The binder covered a mostly helical surface of RuvA, a Holliday junction branch migration protein, here from Bacteroidota. That surface combined a hydrophobic patch near the target's C-terminus with an adjoining loop and several charged side chains. All structures and binding effects below were computed, and only experiments could confirm them.

Target sequence: MFAYLHGAFKHKSPTSVVVDCSGVGYEVHISLYTYGKMESLESGRLWIQQIVREDKHTLYGFIDQVEKELFNYLISVSGIGPNTARLILSGMTPGSVKSAIMSEDHVSFTRVKGVGPKTAKRLIVELKDKIEKISAGQEFGIPTNQSNTSREEALSALITLGFQKAQVLKAIAKVEQTLDEDAETEMWIKTALQQLAG

Starting 85-residue minibinder: SRALEKLIRFVDLAVDAARAALERFLRGPAVISFDPGALAEAERAFEEVRDEFYPRGILQVRTREDFRERLMALLYRLYDRRRRQ

Co-folded model of the target and the binder:
């Protein structure tokens, strides 16, 4: 029924927004991913998926079509309803969801409220072949097969916050010469910032 | 140095704001939001760092809007990090 809604964003929260379309206010449920992308916007377009139940119509809204496609794949999995899919997309970016499915990382999904090990494994099995159809064009450098070290986390955090990648890599490489591999992420960050400040 | 202190304060405030929002999400109802005060402090720290380091090419973020997107991305990366523990 609804493809999208375009209007003024009213009553914004991490879980919902009202889209005011020429005086008609539509309550739209959103993920944290979408909230983060639209929080600073006064108006715009949200892609809509209408969910119809016996006694309730619910609108779920997405900042882009990649997130909407992923939402629809998620709810196709037995044991994953619309609210659980919204929570998955609130705890994980669309890119992280794709990466976790491709790498068969079911543990990442179990950290989402309402997703147990059986459902997480079923999600991966059912979606692995389908996930390559989903566009990945708006990823923010989400890793697919990363080492899980404090050094790598420090690198990722600094790049994510907007520090120039080549300079961060150089700083981390120099810091690596002086820090124990067991140093915490915070120590890697602070020592790397010493290099960037000079 | 004052430049280093600005960088450390900026990163500390950004990480703390994202971590606090994530911790509330993991322990309670599925409502994730940044504390308005913590966000405002992180934004002020961002602007001080941007004014010094954006012209030097060290920071590649110019606007509050882009910073807010990156802060959200940081929250998501902290979540990914927890899944590996």
């Amino acid at each position: 029924m609804f493809a999208y809604l375009h209007g003024a964003f009213k009553h914004k929260s991490p879980t919902s927004v009202v889209v005011d379309c020429s005086g008609v206010g539509y309550e739209v449920h959103i993920s944290l991913y979408t909230y983060g992308k639209m929080e600073s916007l006064e108006s715009g377009r949200l892609w809509i998926q209408q969910i119809v139940r016996e006694d309730k119509h619910t609108l779920y809204g997405f900042i882009d079509q990649v997130e909407k496609e992923l939402f629809n794949y998620l709810i196709s999995v037995s044991g994953i309803g619309p609210n659980t899919a919204r929570l998955i997309l609130s705890g994980m970016t669309p890119g992280s969801v794709k990466s976790a499915i491709m790498s068969e990382d079911h543990v990442s999904f179990t950290r989402v409220k309402g997703v147990g090990p059986k459902t997480a494994k079923r999600l991966i099995v059912e979606l692995k072949d389908k996930i390559e159809k989903i566009s990945a064009g708006q990823e923010f450098g989400i890793p697919t097969n990363q080492s899980n070290t404090s050094r790598e986390e420090a690198l990722s955090a600094l790049i994510t916050l907007g520090f120039q990648k080549a300079q961060v890599l150089k700083a981390i490489a120099k810091v690596e010469q002086t820090l124990d591999e067991d140093a915490e992420t915070e120590m890697w960050i602070k020592t790397a910032l010493q290099q960037l400040a000079g | 140095s004052r430049a280093l202190e600005k960088l450390i304060r900026f990163v500390d405030l950004a990480v703390d704001a994202a971590r606090a929002a994530l911790e509330r999400f993991l322990r309670g109802p599925a409502v994730i939001s940044f504390d308005p005060g913590a966000l405002a402090e992180a934004e002020r720290a961002f602007e001080e760092v941007r004014d010094e380091f954006y012209p030097r090419g060290i920071l590649q973020v110019r606007t509050r809007e882009d910073f807010r997107e990156r802060l959200m991305a940081l929250l998501y990366r902290l979540y990914d990090r927890r899944r590996r523990q």

The binder's first helix lay against target Leu161, Phe163 and Leu193. Its loop residues Ile58 and Gln60 made backbone hydrogen bonds to target Gln164 and Gly162, and its third helix crossed target Thr160 toward Leu32. Each mutant was built on, and compared with, the running best. Mutations always refer to the binder.

L78V shortened a third-helix leucine that had no steady contact with the target. Its predicted effect was favorable for binding, and it became the running best. Val78 made no steady contact either, but the binder shifted, bringing its Phe25 against target Thr15, Leu32 and Leu87. Any benefit was probably indirect.

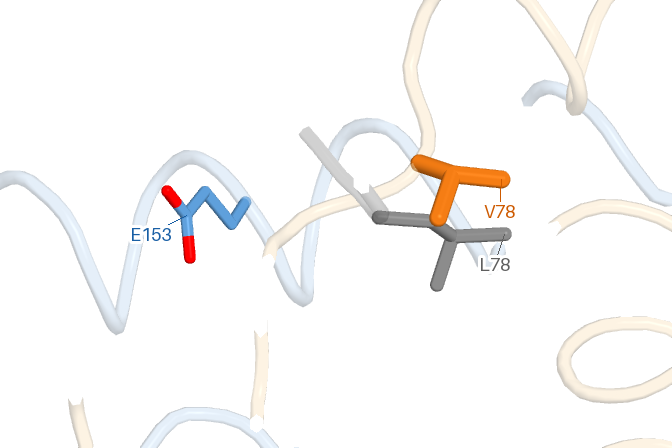
L78V near target Glu153, with the old side chain gray, the new one orange and target residues blue. The close-ups each come from a single predicted structure, whose polar contacts are dashed; the description keeps to bonds found in a majority of the models.

In D12L+E69A+A73L, first-helix Asp12 had sat near the like charge of target Glu186, while on the third helix Glu69 had no steady contact and Ala73 grazed target Thr160. Predicted engagement with the target intensified, and all three mutations were carried forward. In a shifted pose, Leu12 packed against target Glu186 and Ile189, Ala69 against Pro14, and Leu73 against Tyr35 and Thr160. Trading acids for nonpolar packing plausibly helped, although binder Asp16 now approached Glu186 and no single mutation could be credited.

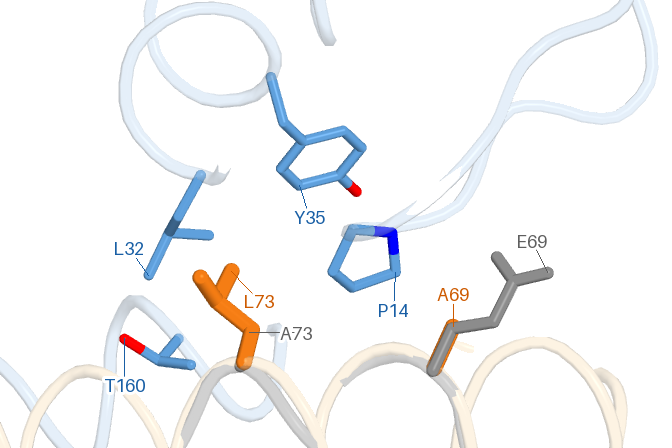
A73L and E69A with target Pro14, Leu32, Tyr35 and Thr160.

F67E+R81S changed two third-helix residues, one brushing target Leu161 and the other resting on Glu153. Were the binder to take these on, the predicted result would be a loss of binding. Both contacts survived, but the pose moved and binder Arg77 lost its hydrogen bond to target Thr160. Removing a positive charge beside Glu153, or adding a negative one beside Leu161, may have been responsible.

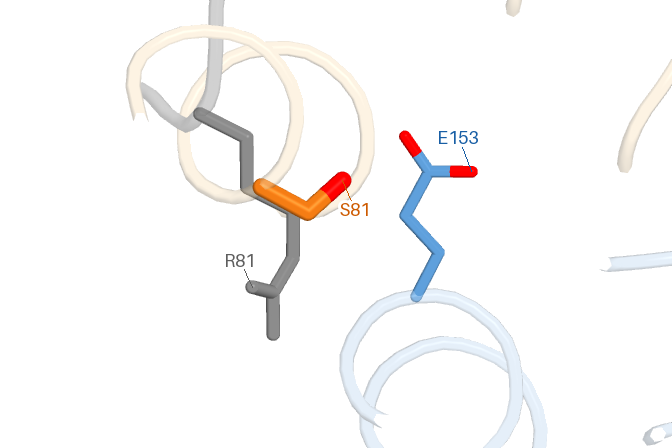
R81S with target Glu153.

L4D+I8M altered the first helix, where Leu4 touched target Leu193 and Gln194, and Ile8 touched Lys190 and Leu193. By prediction, it left the binder holding less tightly. Met8 kept its partners and added target Glu186, but Asp4 lost Leu193. A short, charged side chain was probably a poor cover for that leucine.

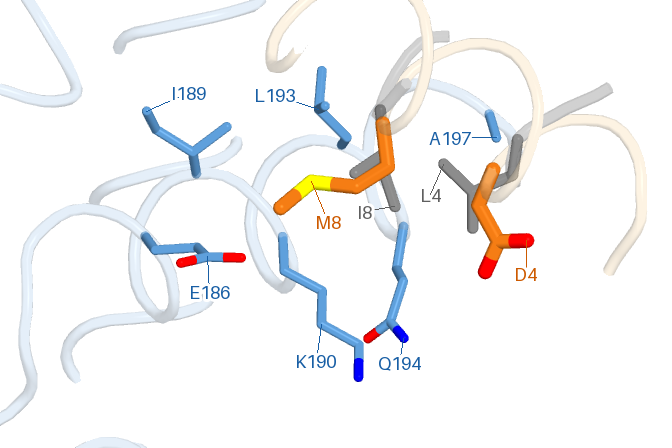
I8M and L4D with target Glu186, Ile189, Lys190, Leu193, Gln194 and Ala197.

F25E+R77P replaced first-helix Phe25, by then just skimming target Arg111, and third-helix Arg77, hydrogen-bonded to target Thr160. The computed effect was strongly unfavorable. Neither new residue held a contact, the pose shifted, and binder Leu73 also left Thr160. Proline cannot donate a backbone hydrogen bond, so it may have distorted the helix as well.

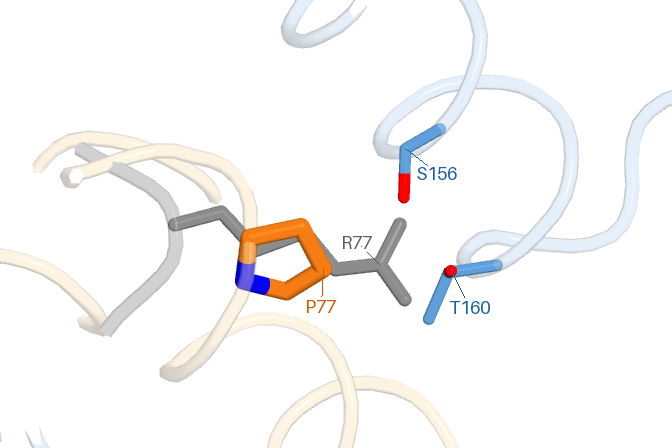
R77P with target Ser156 and Thr160.

I8Y+F10A+R83N changed Ile8, on target Lys190 and Leu193, along with Phe10 and Arg83, which lightly touched target Phe163 and Ser96 respectively. Modelled engagement faded. Tyr8 added target Ile189 while binder Leu12 lost it, and Ala10 and Asn83 had no steady partners. The bulky ring may simply have displaced its neighbor.

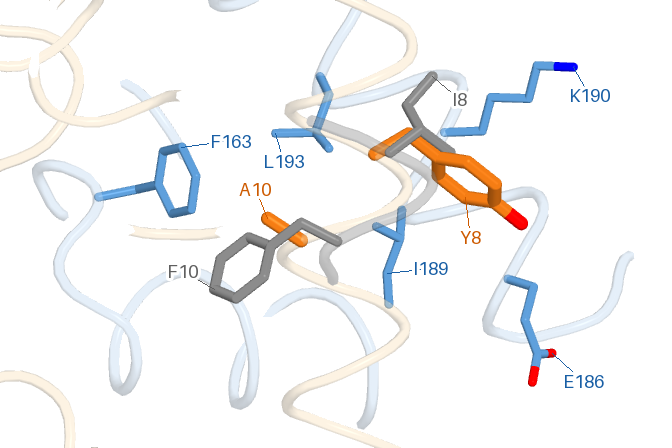
I8Y and F10A with target Phe163, Glu186, Ile189, Lys190 and Leu193.

In L7V+L73E+Q85R, Leu7 had lain against target Phe163 and Leu193, Leu73 against Tyr35 and Thr160, and terminal Gln85 had been free. Adopting these was predicted to cause a large loss of binding. Val7 kept both partners and Arg85 stayed free, but Glu73 lost Tyr35. As the pose shifted, binder Ala69 and Tyr76 left target Pro14 and Leu32, suggesting that a charge at 73 unsettled this nonpolar area.

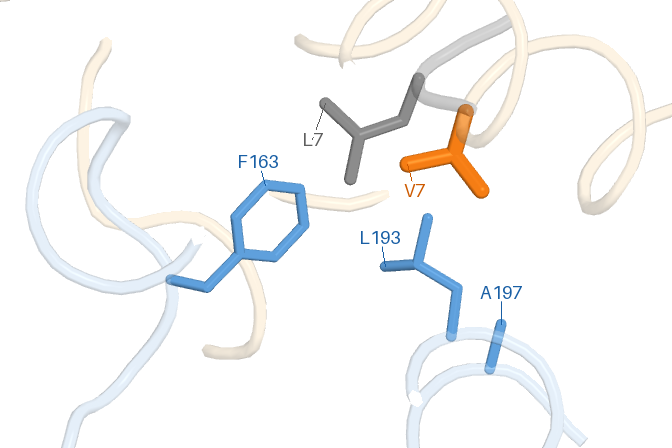
L7V with target Phe163, Leu193 and Ala197.

L7Q+L12V+Y79I again replaced Leu7, together with Leu12, on target Glu186 and Ile189, and third-helix Tyr79, on target Gly91. The binder was predicted to hold less tightly. In an altered pose, Gln7 only grazed the old partners, Val12 no longer reached Ile189, and Ile79 merely brushed target Glu153. Thinner hydrophobic packing was a likely cause.

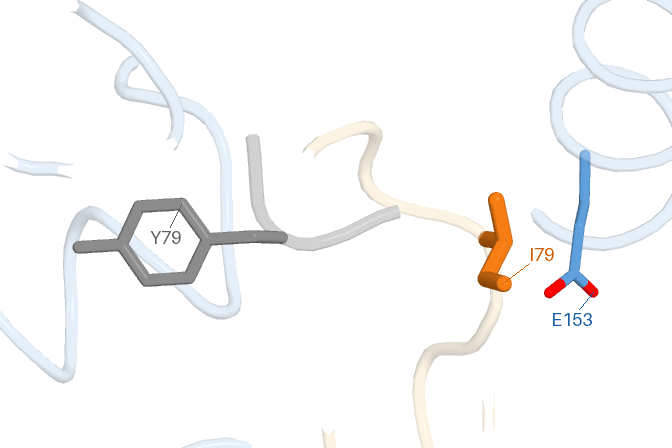
Y79I with target Glu153.

L7I+A30R+V61W changed Leu7, between target Phe163 and Leu193, and two loop residues: Ala30, without steady contact, and Val61, lightly touching target Leu161 and Gly162. The predicted effect was strongly unfavorable. Ile7 kept its partners, Arg30 skimmed target Met92, Ser96 and Ser108, and Trp61 packed on Leu161 and Gly162, hydrogen-bonding to the former's backbone. Binder Ile58 lost target Ala197, but the contacts did not explain so large a drop.

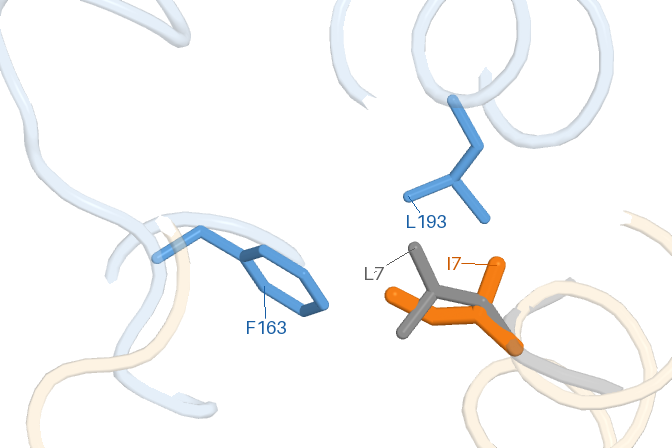
L7I with target Phe163 and Leu193.

I8N+A30S+R56Q replaced Ile8, on target Lys190 and Leu193, the free Ala30, and loop residue Arg56, which grazed target Ala197. Predicted engagement faded sharply. Asn8 scarcely reached the old partners, Ser30 and Gln56 had none, and binder Leu12 and Phe53 lost target Ile189 and Ala197. A small polar residue at 8 may have loosened the surrounding packing.

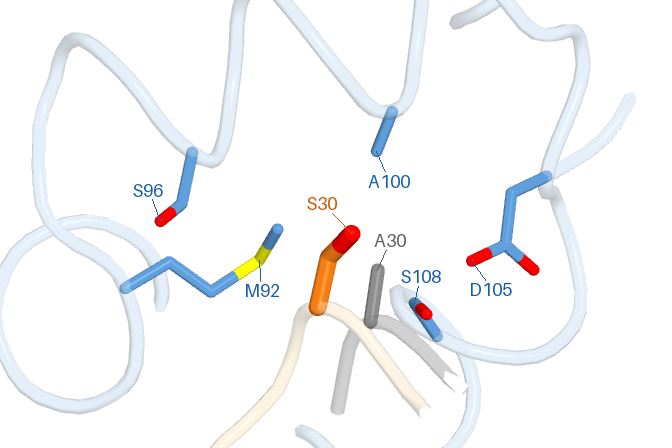
A30S with target Met92, Ser96, Ala100, Asp105 and Ser108.

L7F+L12F+F53M exchanged Leu7 (on target Phe163 and Leu193), Leu12 (on Glu186 and Ile189) and second-helix Phe53 (on Ala197). Had the binder taken these on, a large loss of binding would have been expected. Phe7 traded Phe163 for Ala197, Met53 did the reverse, and Phe12 added target Lys190. All remained hydrophobic, so shape probably mattered as well as greasiness.

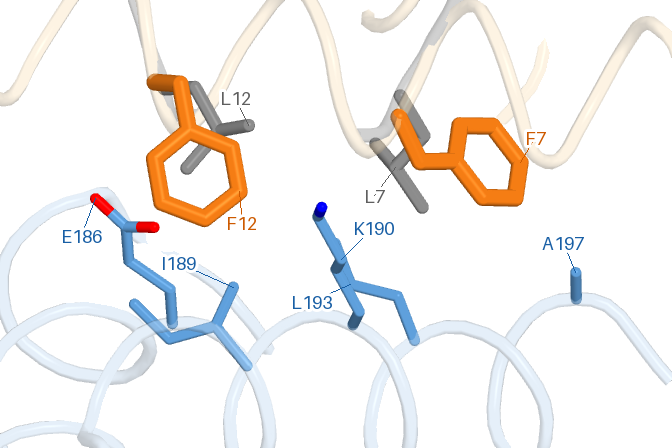
L12F and L7F with target Glu186, Ile189, Lys190, Leu193 and Ala197.

R64E+D66E+A69E placed glutamates early in the third helix, where only Ala69 had a steady partner, target Pro14. The binder was predicted to hold far less tightly. No reliable bound arrangement emerged, so new contacts could not be assigned. The clustered negative charge was a possible cause, since the starting design had accommodated Glu69 alongside Arg64.

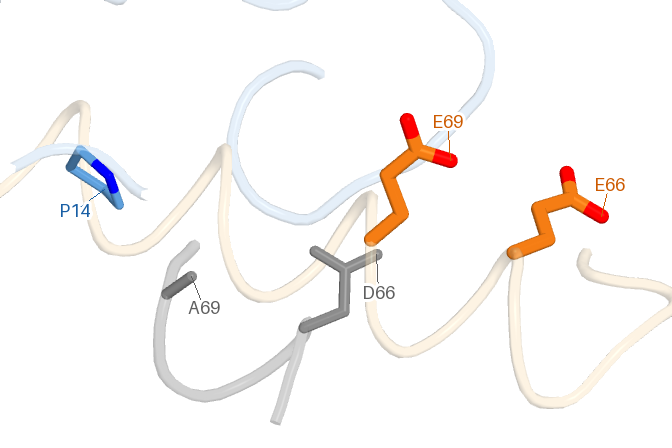
A69E and D66E laid onto the earlier design's pose, with target Pro14.

V11I+F53G+L59F changed Val11, nestled among target Leu158, Phe163, Ile189 and Leu193, plus Phe53 on target Ala197 and loop residue Leu59 on Gly162 and Phe163. The computed effect was strongly unfavorable. The pose shifted, Ile11 swapped Leu158 for Leu161, Phe59 kept its partners, and Gly53 lost contact. Glycine may have both left a cavity and weakened its helix.

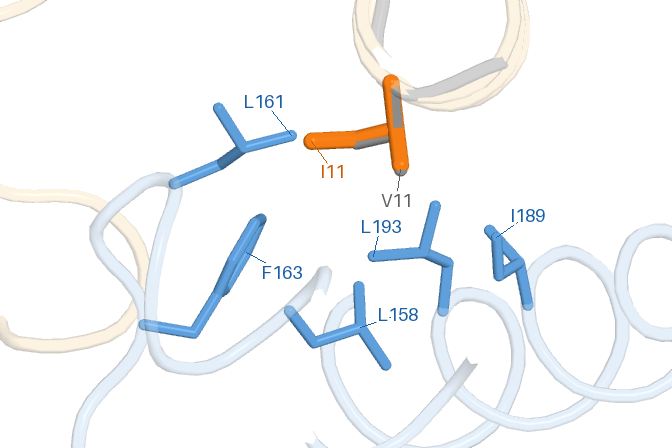
V11I with target Leu158, Leu161, Phe163, Ile189 and Leu193.

F10L+R83K altered two residues with only glancing contacts, to target Phe163 and Ser96 respectively. Modelled engagement faded. Neither replacement touched the target steadily, and other contacts held. Those light touches may have mattered, or Phe10 may have supported the binder's own fold.

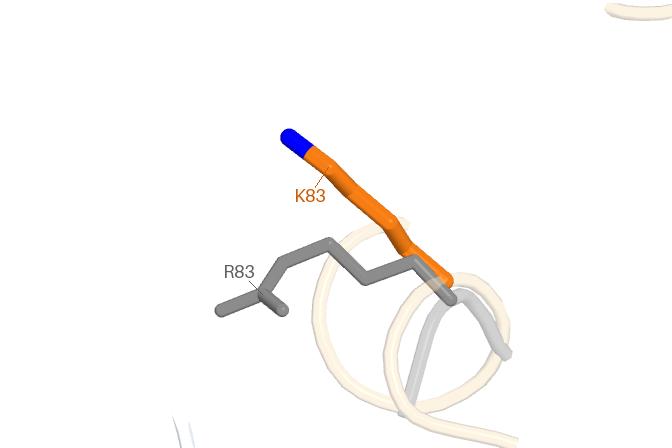
R83K, with no target residue close enough to be drawn.

D80E lengthened a third-helix acid that had no steady partner. Taking it on was predicted to leave binding about the same, so the running best stood. Glu80 brushed target Lys37 and Phe140, while binder Arg77 hydrogen-bonded to the backbone of target Gly36 and binder Arg81 reached Glu152. These peripheral contacts apparently added little.

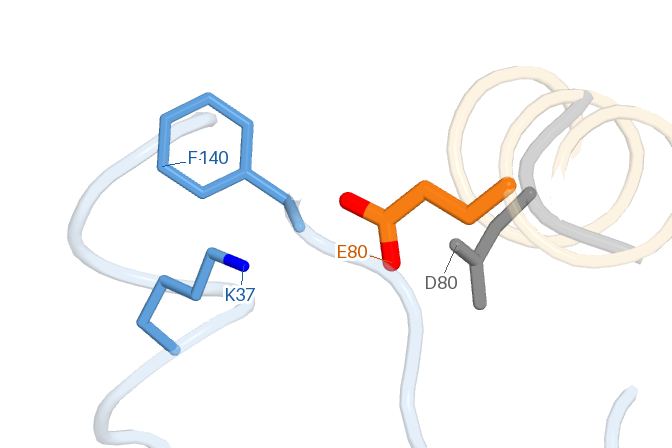
D80E with target Lys37 and Phe140.

P29D+V78L changed a loop proline and restored the original leucine at 78, where neither outgoing residue had a steady contact. The binder was predicted to hold more tightly, and both mutations were kept. Asp29 grazed target Arg111, Leu78 packed against Glu153, and binder Arg81 reached Glu152. Charge attraction at 29 may have helped. Since valine had earlier been favored at 78, either the best residue there depended on the pose or Asp29 outweighed a cost of the reversal.

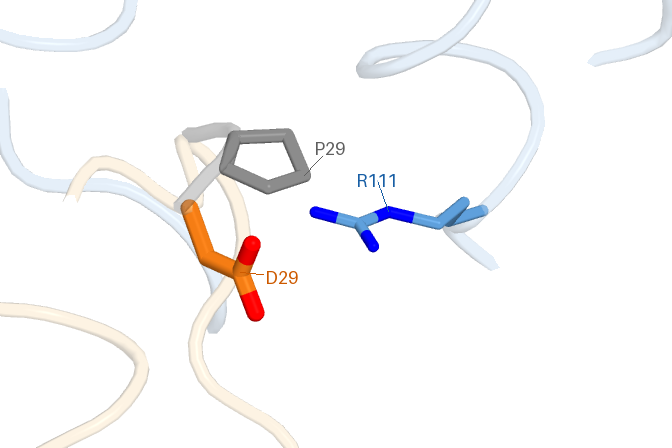
P29D with target Arg111.

That mutant was the overall best, differing from the start by D12L+P29D+E69A+A73L. Its predicted binding was far better than the starting design's, and its interface was modelled with confidence.

Final sequence: SRALEKLIRFVLLAVDAARAALERFLRGDAVISFDPGALAEAERAFEEVRDEFYPRGILQVRTREDFRARLMLLLYRLYDRRRRQ

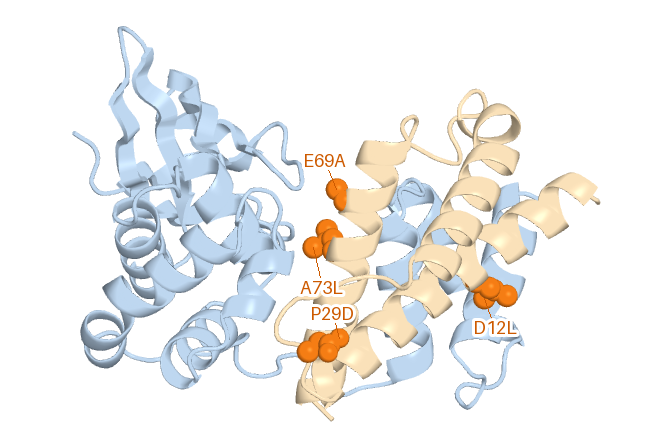
The final complex, with the target pale blue, the binder pale orange and side chains that differ from the start as orange spheres.

The predictions favored aliphatic side chains at binder Leu4, Leu7, Ile8, Val11 and Leu12, covering the target patch around Phe163, Ile189 and Leu193, with Phe53 on target Ala197. Binder Ile58 and Gln60 kept their backbone hydrogen bonds to the target's loop. On the third helix, the favored set was a small Ala69 at target Pro14, a nonpolar Leu73 across Tyr35 and Thr160, and Arg77 hydrogen-bonded to Thr160 and paired with Glu39. Binder Arg19 and Arg81 met the target's acidic side around Glu153.

The predictions disfavored polar residues on the hydrophobic patch, reshaping at 7 or 8, acids at 73 or clustered early in the third helix, and proline or glycine within the helices. Those changes all came in combinations, so the evidence against any single one remained tentative.